# Fitting a nanobody to UPF0738 protein BpOF4_01860

An arginine stands out at this site on UPF0738 protein BpOF4_01860, its positive charge perched on a loop beside strands bearing leucine, isoleucine and aromatic side chains.

Target sequence: MKKLNVLEITKNSEGYAAACEHTFTQDEIKGIKAGERMLVDSDGLALIYIIEDDEQFYYVSFGQNTWPMLDEAYKTETPLILEFDSNHTLELVQLHAELDFLLENIEGNSNYGEELETAVCEVFKKTV

Starting nanobody: EVQLVESGGGLVQAGGSLRLSCVASGINIEGEPMAWYRQPPGNERDWVATIFGSAKEYADSVKGRFTVSRDNAKNTLYLQMNSLEPEDTATYYCWDERRNIWGQGTLVTVSS

A model of the two together, with the target as the first chain:
Amino acid sequence: MKKLNVLEITKNSEGYAAACEHTFTQDEIKGIKAGERMLVDSDGLALIYIIEDDEQFYYVSFGQNTWPMLDEAYKTETPLILEFDSNHTLELVQLHAELDFLLENIEGNSNYGEELETAVCEVFKKTV
Amino acid sequence: EVQLVESGGGLVQAGGSLRLSCVASGINIEGEPMAWYRQPPGNERDWVATIFGSAKEYADSVKGRFTVSRDNAKNTLYLQMNSLEPEDTATYYCWDERRNIWGQGTLVTVSS
Repeated sequence: MKKLNVLEITKNSEGYAAACEHTFTQDEIKGIKAGERMLVDSDGLALIYIIEDDEQFYYVSFGQNTWPMLDEAYKTETPLILEFDSNHTLELVQLHAELDFLLENIEGNSNYGEELETAVCEVFKKTV
Repeated sequence: EVQLVESGGGLVQAGGSLRLSCVASGINIEGEPMAWYRQPPGNERDWVATIFGSAKEYADSVKGRFTVSRDNAKNTLYLQMNSLEPEDTATYYCWDERRNIWGQGTLVTVSS
């Protein structure tokens, strides 16, 4: 499975920027687009955003260390930008809607596992 | 209510082929990330294949032998399994990854 780990999310004047590990060439990056779907990685305790090119898809993994900043972007409906390097970025469109859908599905759903549900609720749903 | 129903499992000799189907209801699977998993007897579920749009990914153990596909008009996910080996014996499940919904499974037994 092809996975890109997000190292950190930082806030800037244009929104939130997610720095990720990758091995793409510059030509490969040009062909990558937002998949507009998010998943849960229950075993890894991570939230996944799918990106794709014409041949393959890749999982952008938001580990627990990134969740506080991800939650800020989510709650303020501020764009989250995936940064491959200083010159190549990708807006993760539909992130708010997809994350909203995931959080609703996780709540009270034992199929995701108690550990994931607890971790998600502690960060994303504290304000209830 | 979202339901996934697998079918097409059975007994097959090594070297044979089977095509599994997973019929979805309550959702439109077009554009959704969908997966096949398998659970060998007495073992954990292992990832087999994932499809998202036209993109497909396979576990190394099945690359070149298995093909995942989708028929959007029938709202059905397929797994074409060729060159089957006894190690492929398992209950096969389809999975809506985004909603975390599993089918009931269909048993595939590969005899030597």

All structures and outcomes here are computed, with each replacement judged from a predicted interface and nothing measured. Numbering runs sequentially along each chain and follows no antibody scheme.

Initially, the binder's CDR1 loop meets that arginine, R37, and target L39 and I50. CDR2 gathers around target F57, while CDR3 reaches target F101, N111 and Y112. Each mutant is compared with the reference, the best design so far.

## F52L

Q: Can leucine stand in for this CDR2 phenylalanine?

A: Computed binding goes down. The ring rests against target G35, R37, I50 and F57, a surface leucine may be too small to cover. The mutant cannot be placed reliably, so its contacts are unknown.

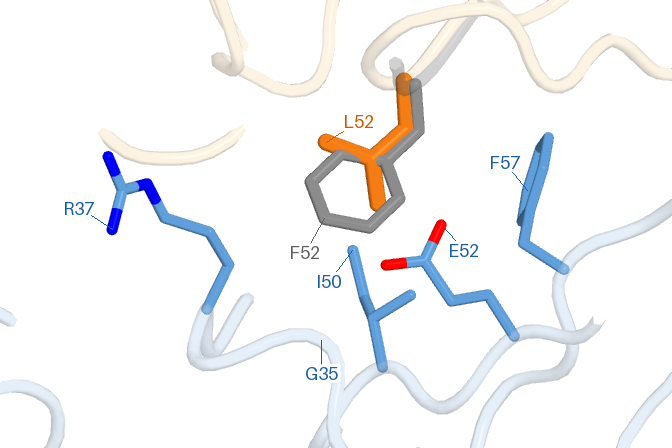
F52L is overlaid on the earlier design's pose, with the old side chain gray, the new one orange, and target G35, R37, I50, E52 and F57 blue. In every panel, a dashed line is a polar contact in that particular model; the text counts only contacts that most of the models share.

## G53H

Q: What happens when a CDR2 glycine becomes histidine?

A: The modelled interface improves, and G53H enters the reference. Glycine has no lasting contact, whereas histidine lies against target E52 and hydrogen-bonds to it. This apparently outweighs a lost salt bridge between binder E57 and target K2.

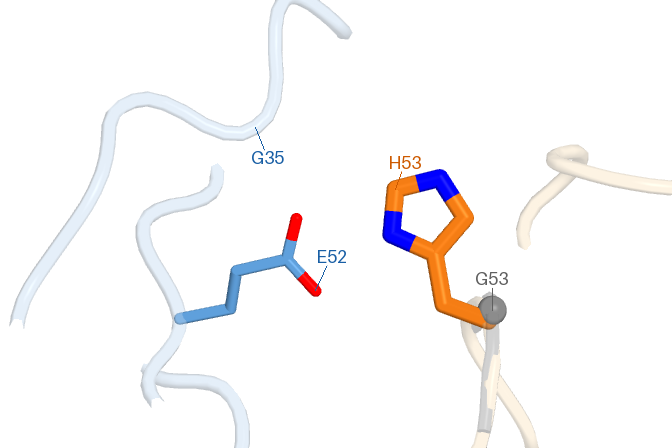
G53H is shown with target G35 and E52.

## N100K

Q: How does lysine compare with asparagine in CDR3?

A: It scores above the reference and is kept. Asparagine touches target Y112. Lysine adds contact with target V40 and hydrogen-bonds to its backbone, probably thanks to its longer reach. Its own backbone bonds to target N111, and binder R98 gains hydrogen bonds to target M38 and Y112.

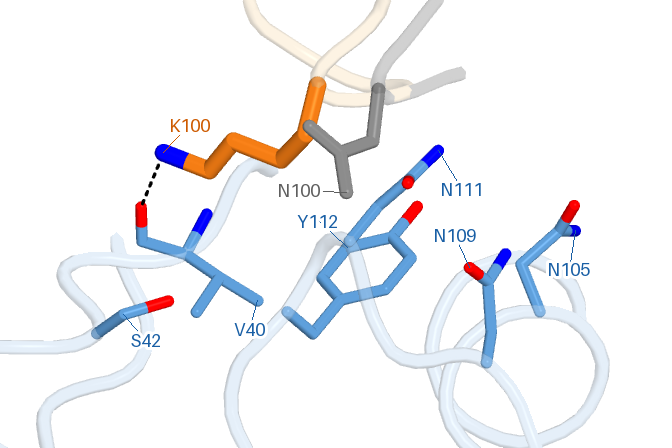
N100K appears among target V40, N111 and Y112.

## G31R

Q: What does arginine do in place of this CDR1 glycine?

A: Computed binding is about level, so glycine stays. A glancing contact with target R37 becomes a hydrogen bond, but one made by the binder's backbone, which needs no arginine side chain.

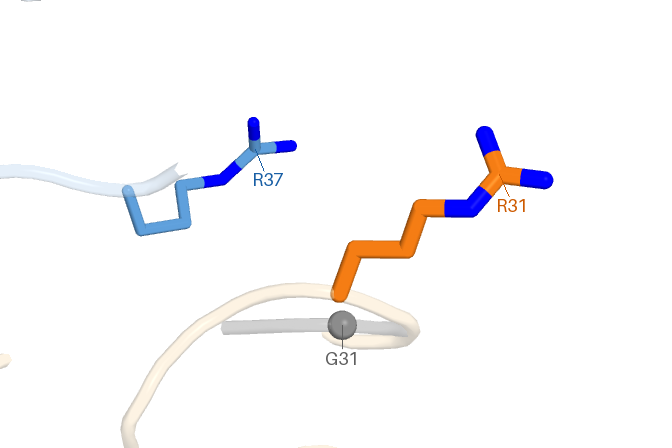
G31R is drawn beside target R37.

## E57D

Q: Does shortening this acidic CDR2 side chain matter?

A: Computed binding goes up, and E57D is carried forward. Both residues touch target F57, but aspartate also hydrogen-bonds to the backbone of target M1. That bond may help, although it does not persist in later references.

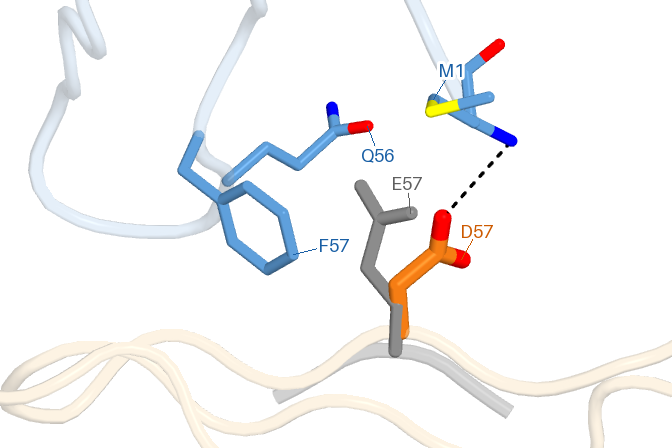
E57D is shown with target M1, Q56 and F57.

## F52L

Q: With binder H53, D57 and K100 in place, how does leucine fare?

A: It scores far below the reference. Phenylalanine now spans target G35, R37, I50, E52 and F57, while leucine retains only I50. The broad, flat ring seems to supply a fit that hydrophobicity alone cannot.

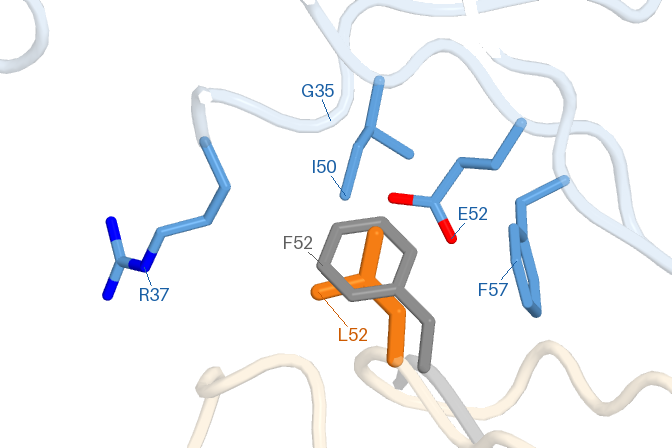
F52L faces target G35, R37, I50, E52 and F57.

## T50P

Q: What follows from exchanging a CDR2 threonine for proline?

A: The modelled interface deteriorates sharply. Proline keeps contact with target F57 and adds target M1, but binder D57 leaves that phenylalanine. Proline restricts the backbone and lacks an amide hydrogen, so it may distort CDR2.

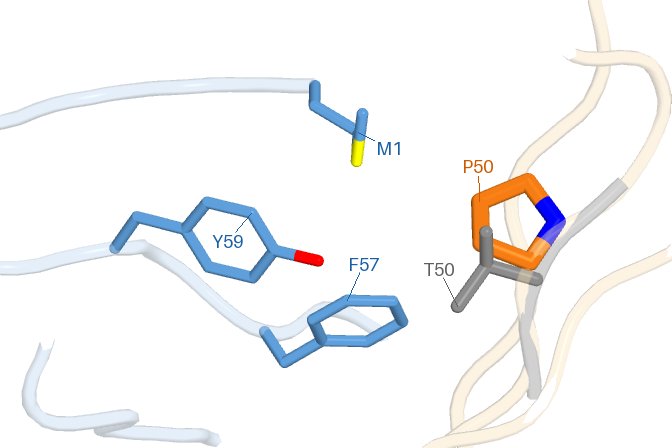
T50P appears with target M1, F57 and Y59.

## R99Q

Q: What if this CDR3 arginine becomes neutral glutamine?

A: The mutant roughly ties with the reference, which keeps arginine. Either side chain leans on target F101, suggesting that charge matters little here.

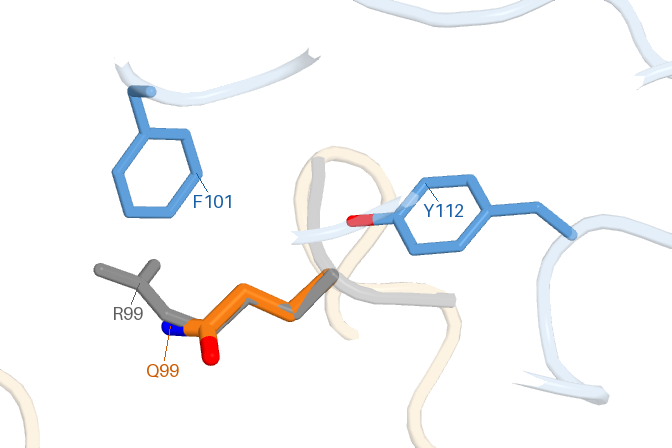
R99Q is drawn with target F101 and Y112.

## T50L

Q: How does leucine fare in place of the CDR2 threonine?

A: Computed binding goes down. Both touch target F57, and the contacts offer no clear cause. Binder R98 loses its bond to target M38, but that also happens harmlessly with R99Q. Given the proline result, threonine's small, polar, branched shape may suit this spot.

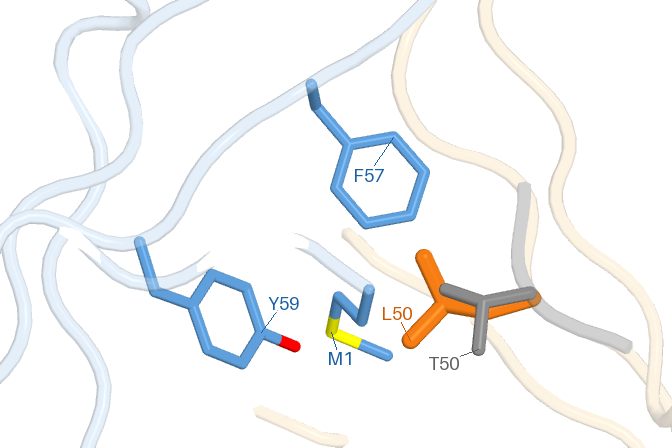
T50L is shown near target M1, F57 and Y59.

## A55M

Q: What does growing a CDR2 alanine into methionine do?

A: The mutant scores below the reference. Methionine keeps alanine's contacts with target Q56 and F57 and reaches target E52, but binder F52 and H53 stop resting against that glutamate. The longer side chain probably crowds its neighbours.

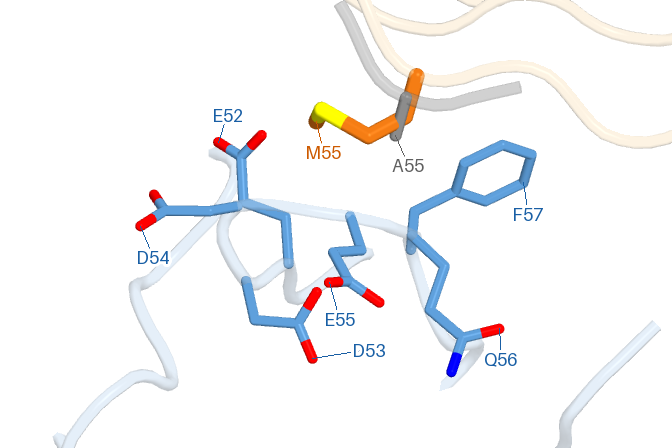
A55M lies alongside the target stretch from E52 to F57.

## I29L+P33V+E97L

Q: What comes of pairing leucine and valine in CDR1 with leucine in CDR3?

A: The modelled interface improves, and all three replacements join the reference. Binder position 29 has no stable contact either way. Valine keeps proline's contacts with target L39 and I50 and adds R37. Binder L97 stays on target L39 but gives up glutamate's hydrogen bond to target Y59.

The binder's backbone also gains hydrogen bonds to target R37 and N109. Nonpolar cover for target L39 is a plausible benefit, though no single replacement can take the credit.

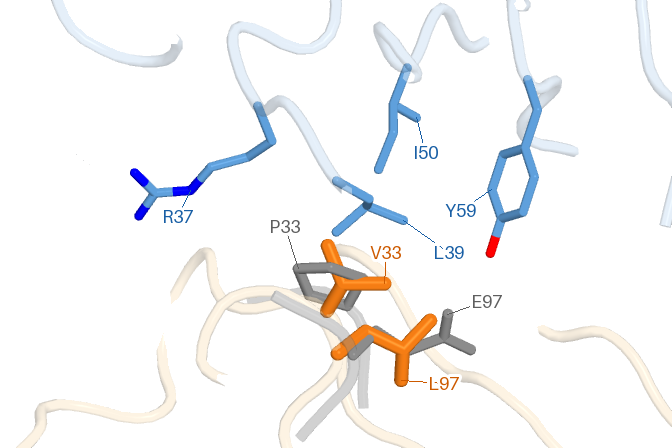
P33V+E97L is shown with target R37, L39, I50 and Y59.

## S54T

Q: Does an extra methyl group on this CDR2 serine matter?

A: Computed binding is essentially unchanged, and serine remains. Both residues only graze target D54, so the methyl presumably has little to act on.

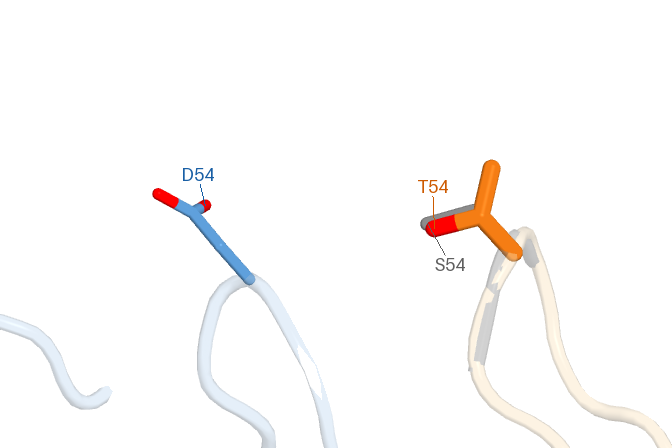
S54T appears beside target D54.

## F52I+D57M+R99W

Q: How do isoleucine and methionine in CDR2 combine with tryptophan in CDR3?

A: Computed binding goes down steeply. Isoleucine loses the ring's contacts with target G35 and E52. Methionine still touches target F57, and tryptophan target F101, but backbone bonds to target N109 vanish, as does the salt bridge from binder E32 to target R37. The F52L results make the missing ring a suspect, without isolating it here.

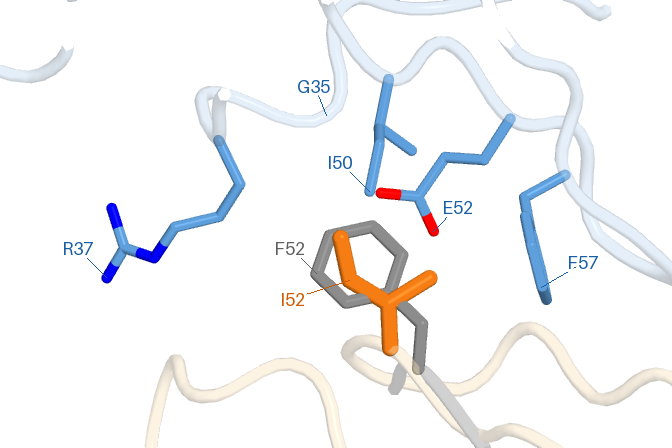
F52I is drawn among target G35, R37, I50, E52 and F57.

## I101A

Q: What happens when a CDR3 isoleucine is trimmed to alanine?

A: The modelled interface deteriorates. Both residues merely brush target N111, so direct contact does not explain it. Binder K100 loses its backbone bond to target N109, hinting that isoleucine supports the loop's shape.

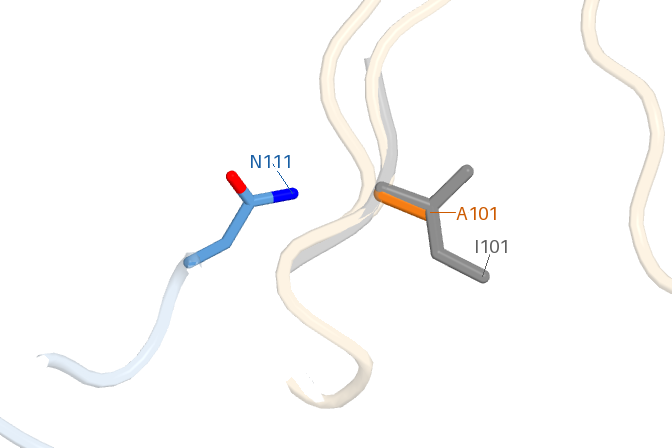
I101A is shown next to target N111.

## V33F+L97Q+R98Y

Q: What is the effect of phenylalanine in CDR1 with glutamine and tyrosine in CDR3?

A: The mutant scores far below the reference. Phenylalanine gains target F57 and Y59 but loses R37. Glutamine brings a polar group to target L39. Tyrosine touches more of the target and removes a positive charge near R37, yet trades arginine's salt bridge to target E98 for a hydrogen bond. The causes cannot be separated, but wider contact evidently need not mean a better fit.

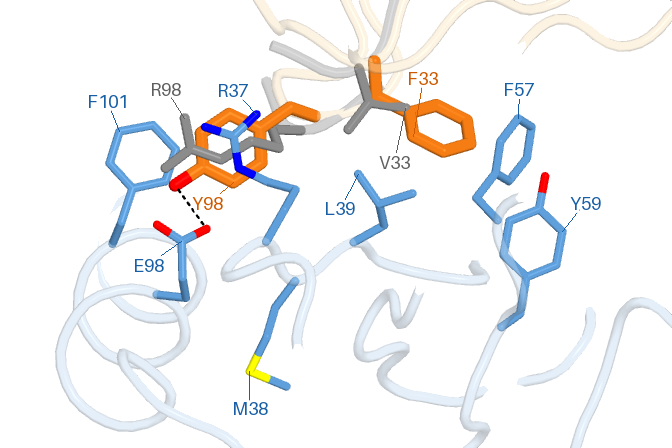
V33F+R98Y appears with target R37, L39, F57, Y59, E98 and F101.

## K100Q

Q: Can glutamine take over from the CDR3 lysine?

A: Computed binding goes down. Glutamine holds on to target N111 and Y112 but loses target V40 and the backbone bond to N109. Asparagine also misses V40, suggesting that lysine's long, amine-tipped chain is what reaches that backbone.

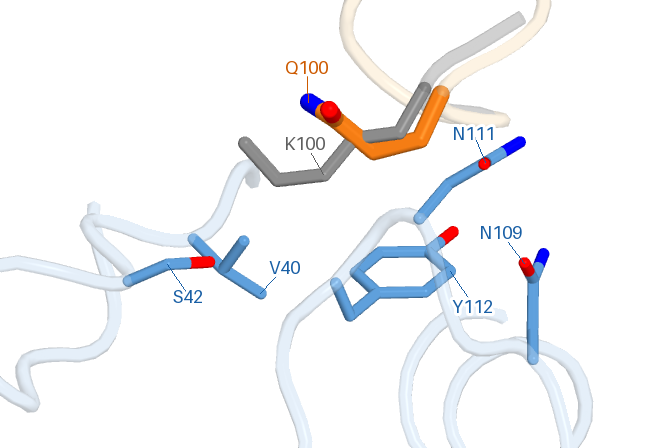
K100Q is drawn with target V40, N109, N111 and Y112.

## L97R

Q: How does arginine compare with leucine at this CDR3 position?

A: The modelled interface deteriorates greatly. Arginine still touches target L39 and adds a hydrogen bond to the backbone of target V40, but binder V33 loses target R37 and I50. A bulky, charged group probably disrupts this largely nonpolar patch.

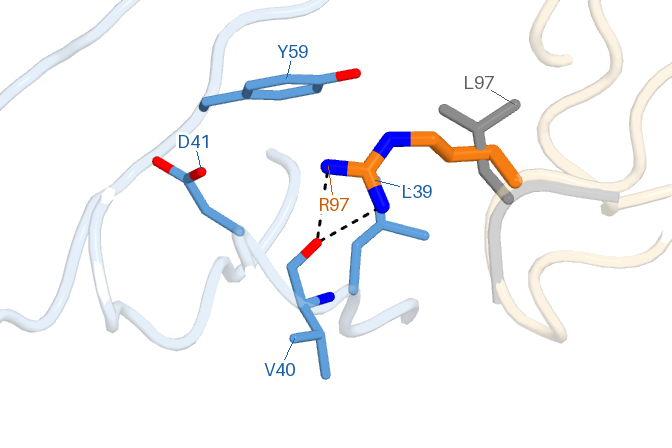
L97R is shown with target L39, V40, D41 and Y59.

## The resulting design

The best design overall carries I29L+P33V+G53H+E57D+E97L+N100K. It scores far above the starting nanobody, and its interface is predicted with confidence.

Final sequence: EVQLVESGGGLVQAGGSLRLSCVASGINLEGEVMAWYRQPPGNERDWVATIFHSAKDYADSVKGRFTVSRDNAKNTLYLQMNSLEPEDTATYYCWDLRRKIWGQGTLVTVSS

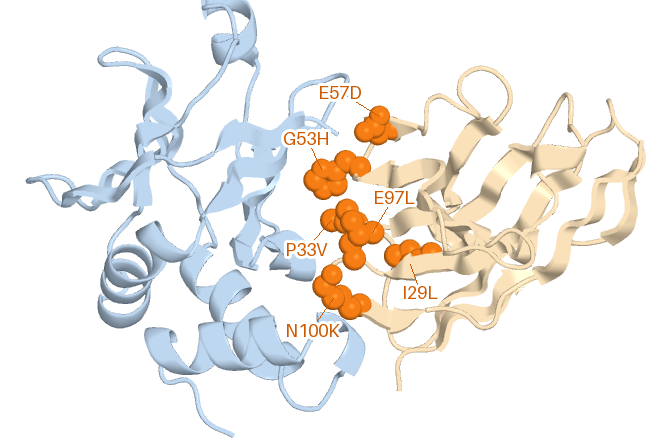
The whole final complex shows the target in pale blue and the binder in pale orange, with side chains that differ from the start as orange spheres.

## What this target wants

In CDR2, the predictions favor an aromatic ring at binder position 52, spread between target R37, I50 and F57. Around it they prefer histidine at 53 to hydrogen-bond with target E52, a short acid at 57, and compact threonine and alanine at 50 and 55.

In CDR3, they favor lysine at 100, reaching the backbone of target V40, with isoleucine beside it at 101. Modest nonpolar residues at binder positions 33 and 97 appear to suit target L39, and arginine at 98 pairs with target E98, though this evidence comes mostly from combined replacements. Binder E32 retains its salt bridge to target R37 but is untested. Binder positions 31, 54 and 99 each tolerate the single replacement tried.

The predictions argue against removing the ring at binder position 52, shortening 100 or 101, and placing proline or leucine at 50, methionine at 55 or arginine at 97. A new contact seems to be worth little when it displaces those its neighbours already make.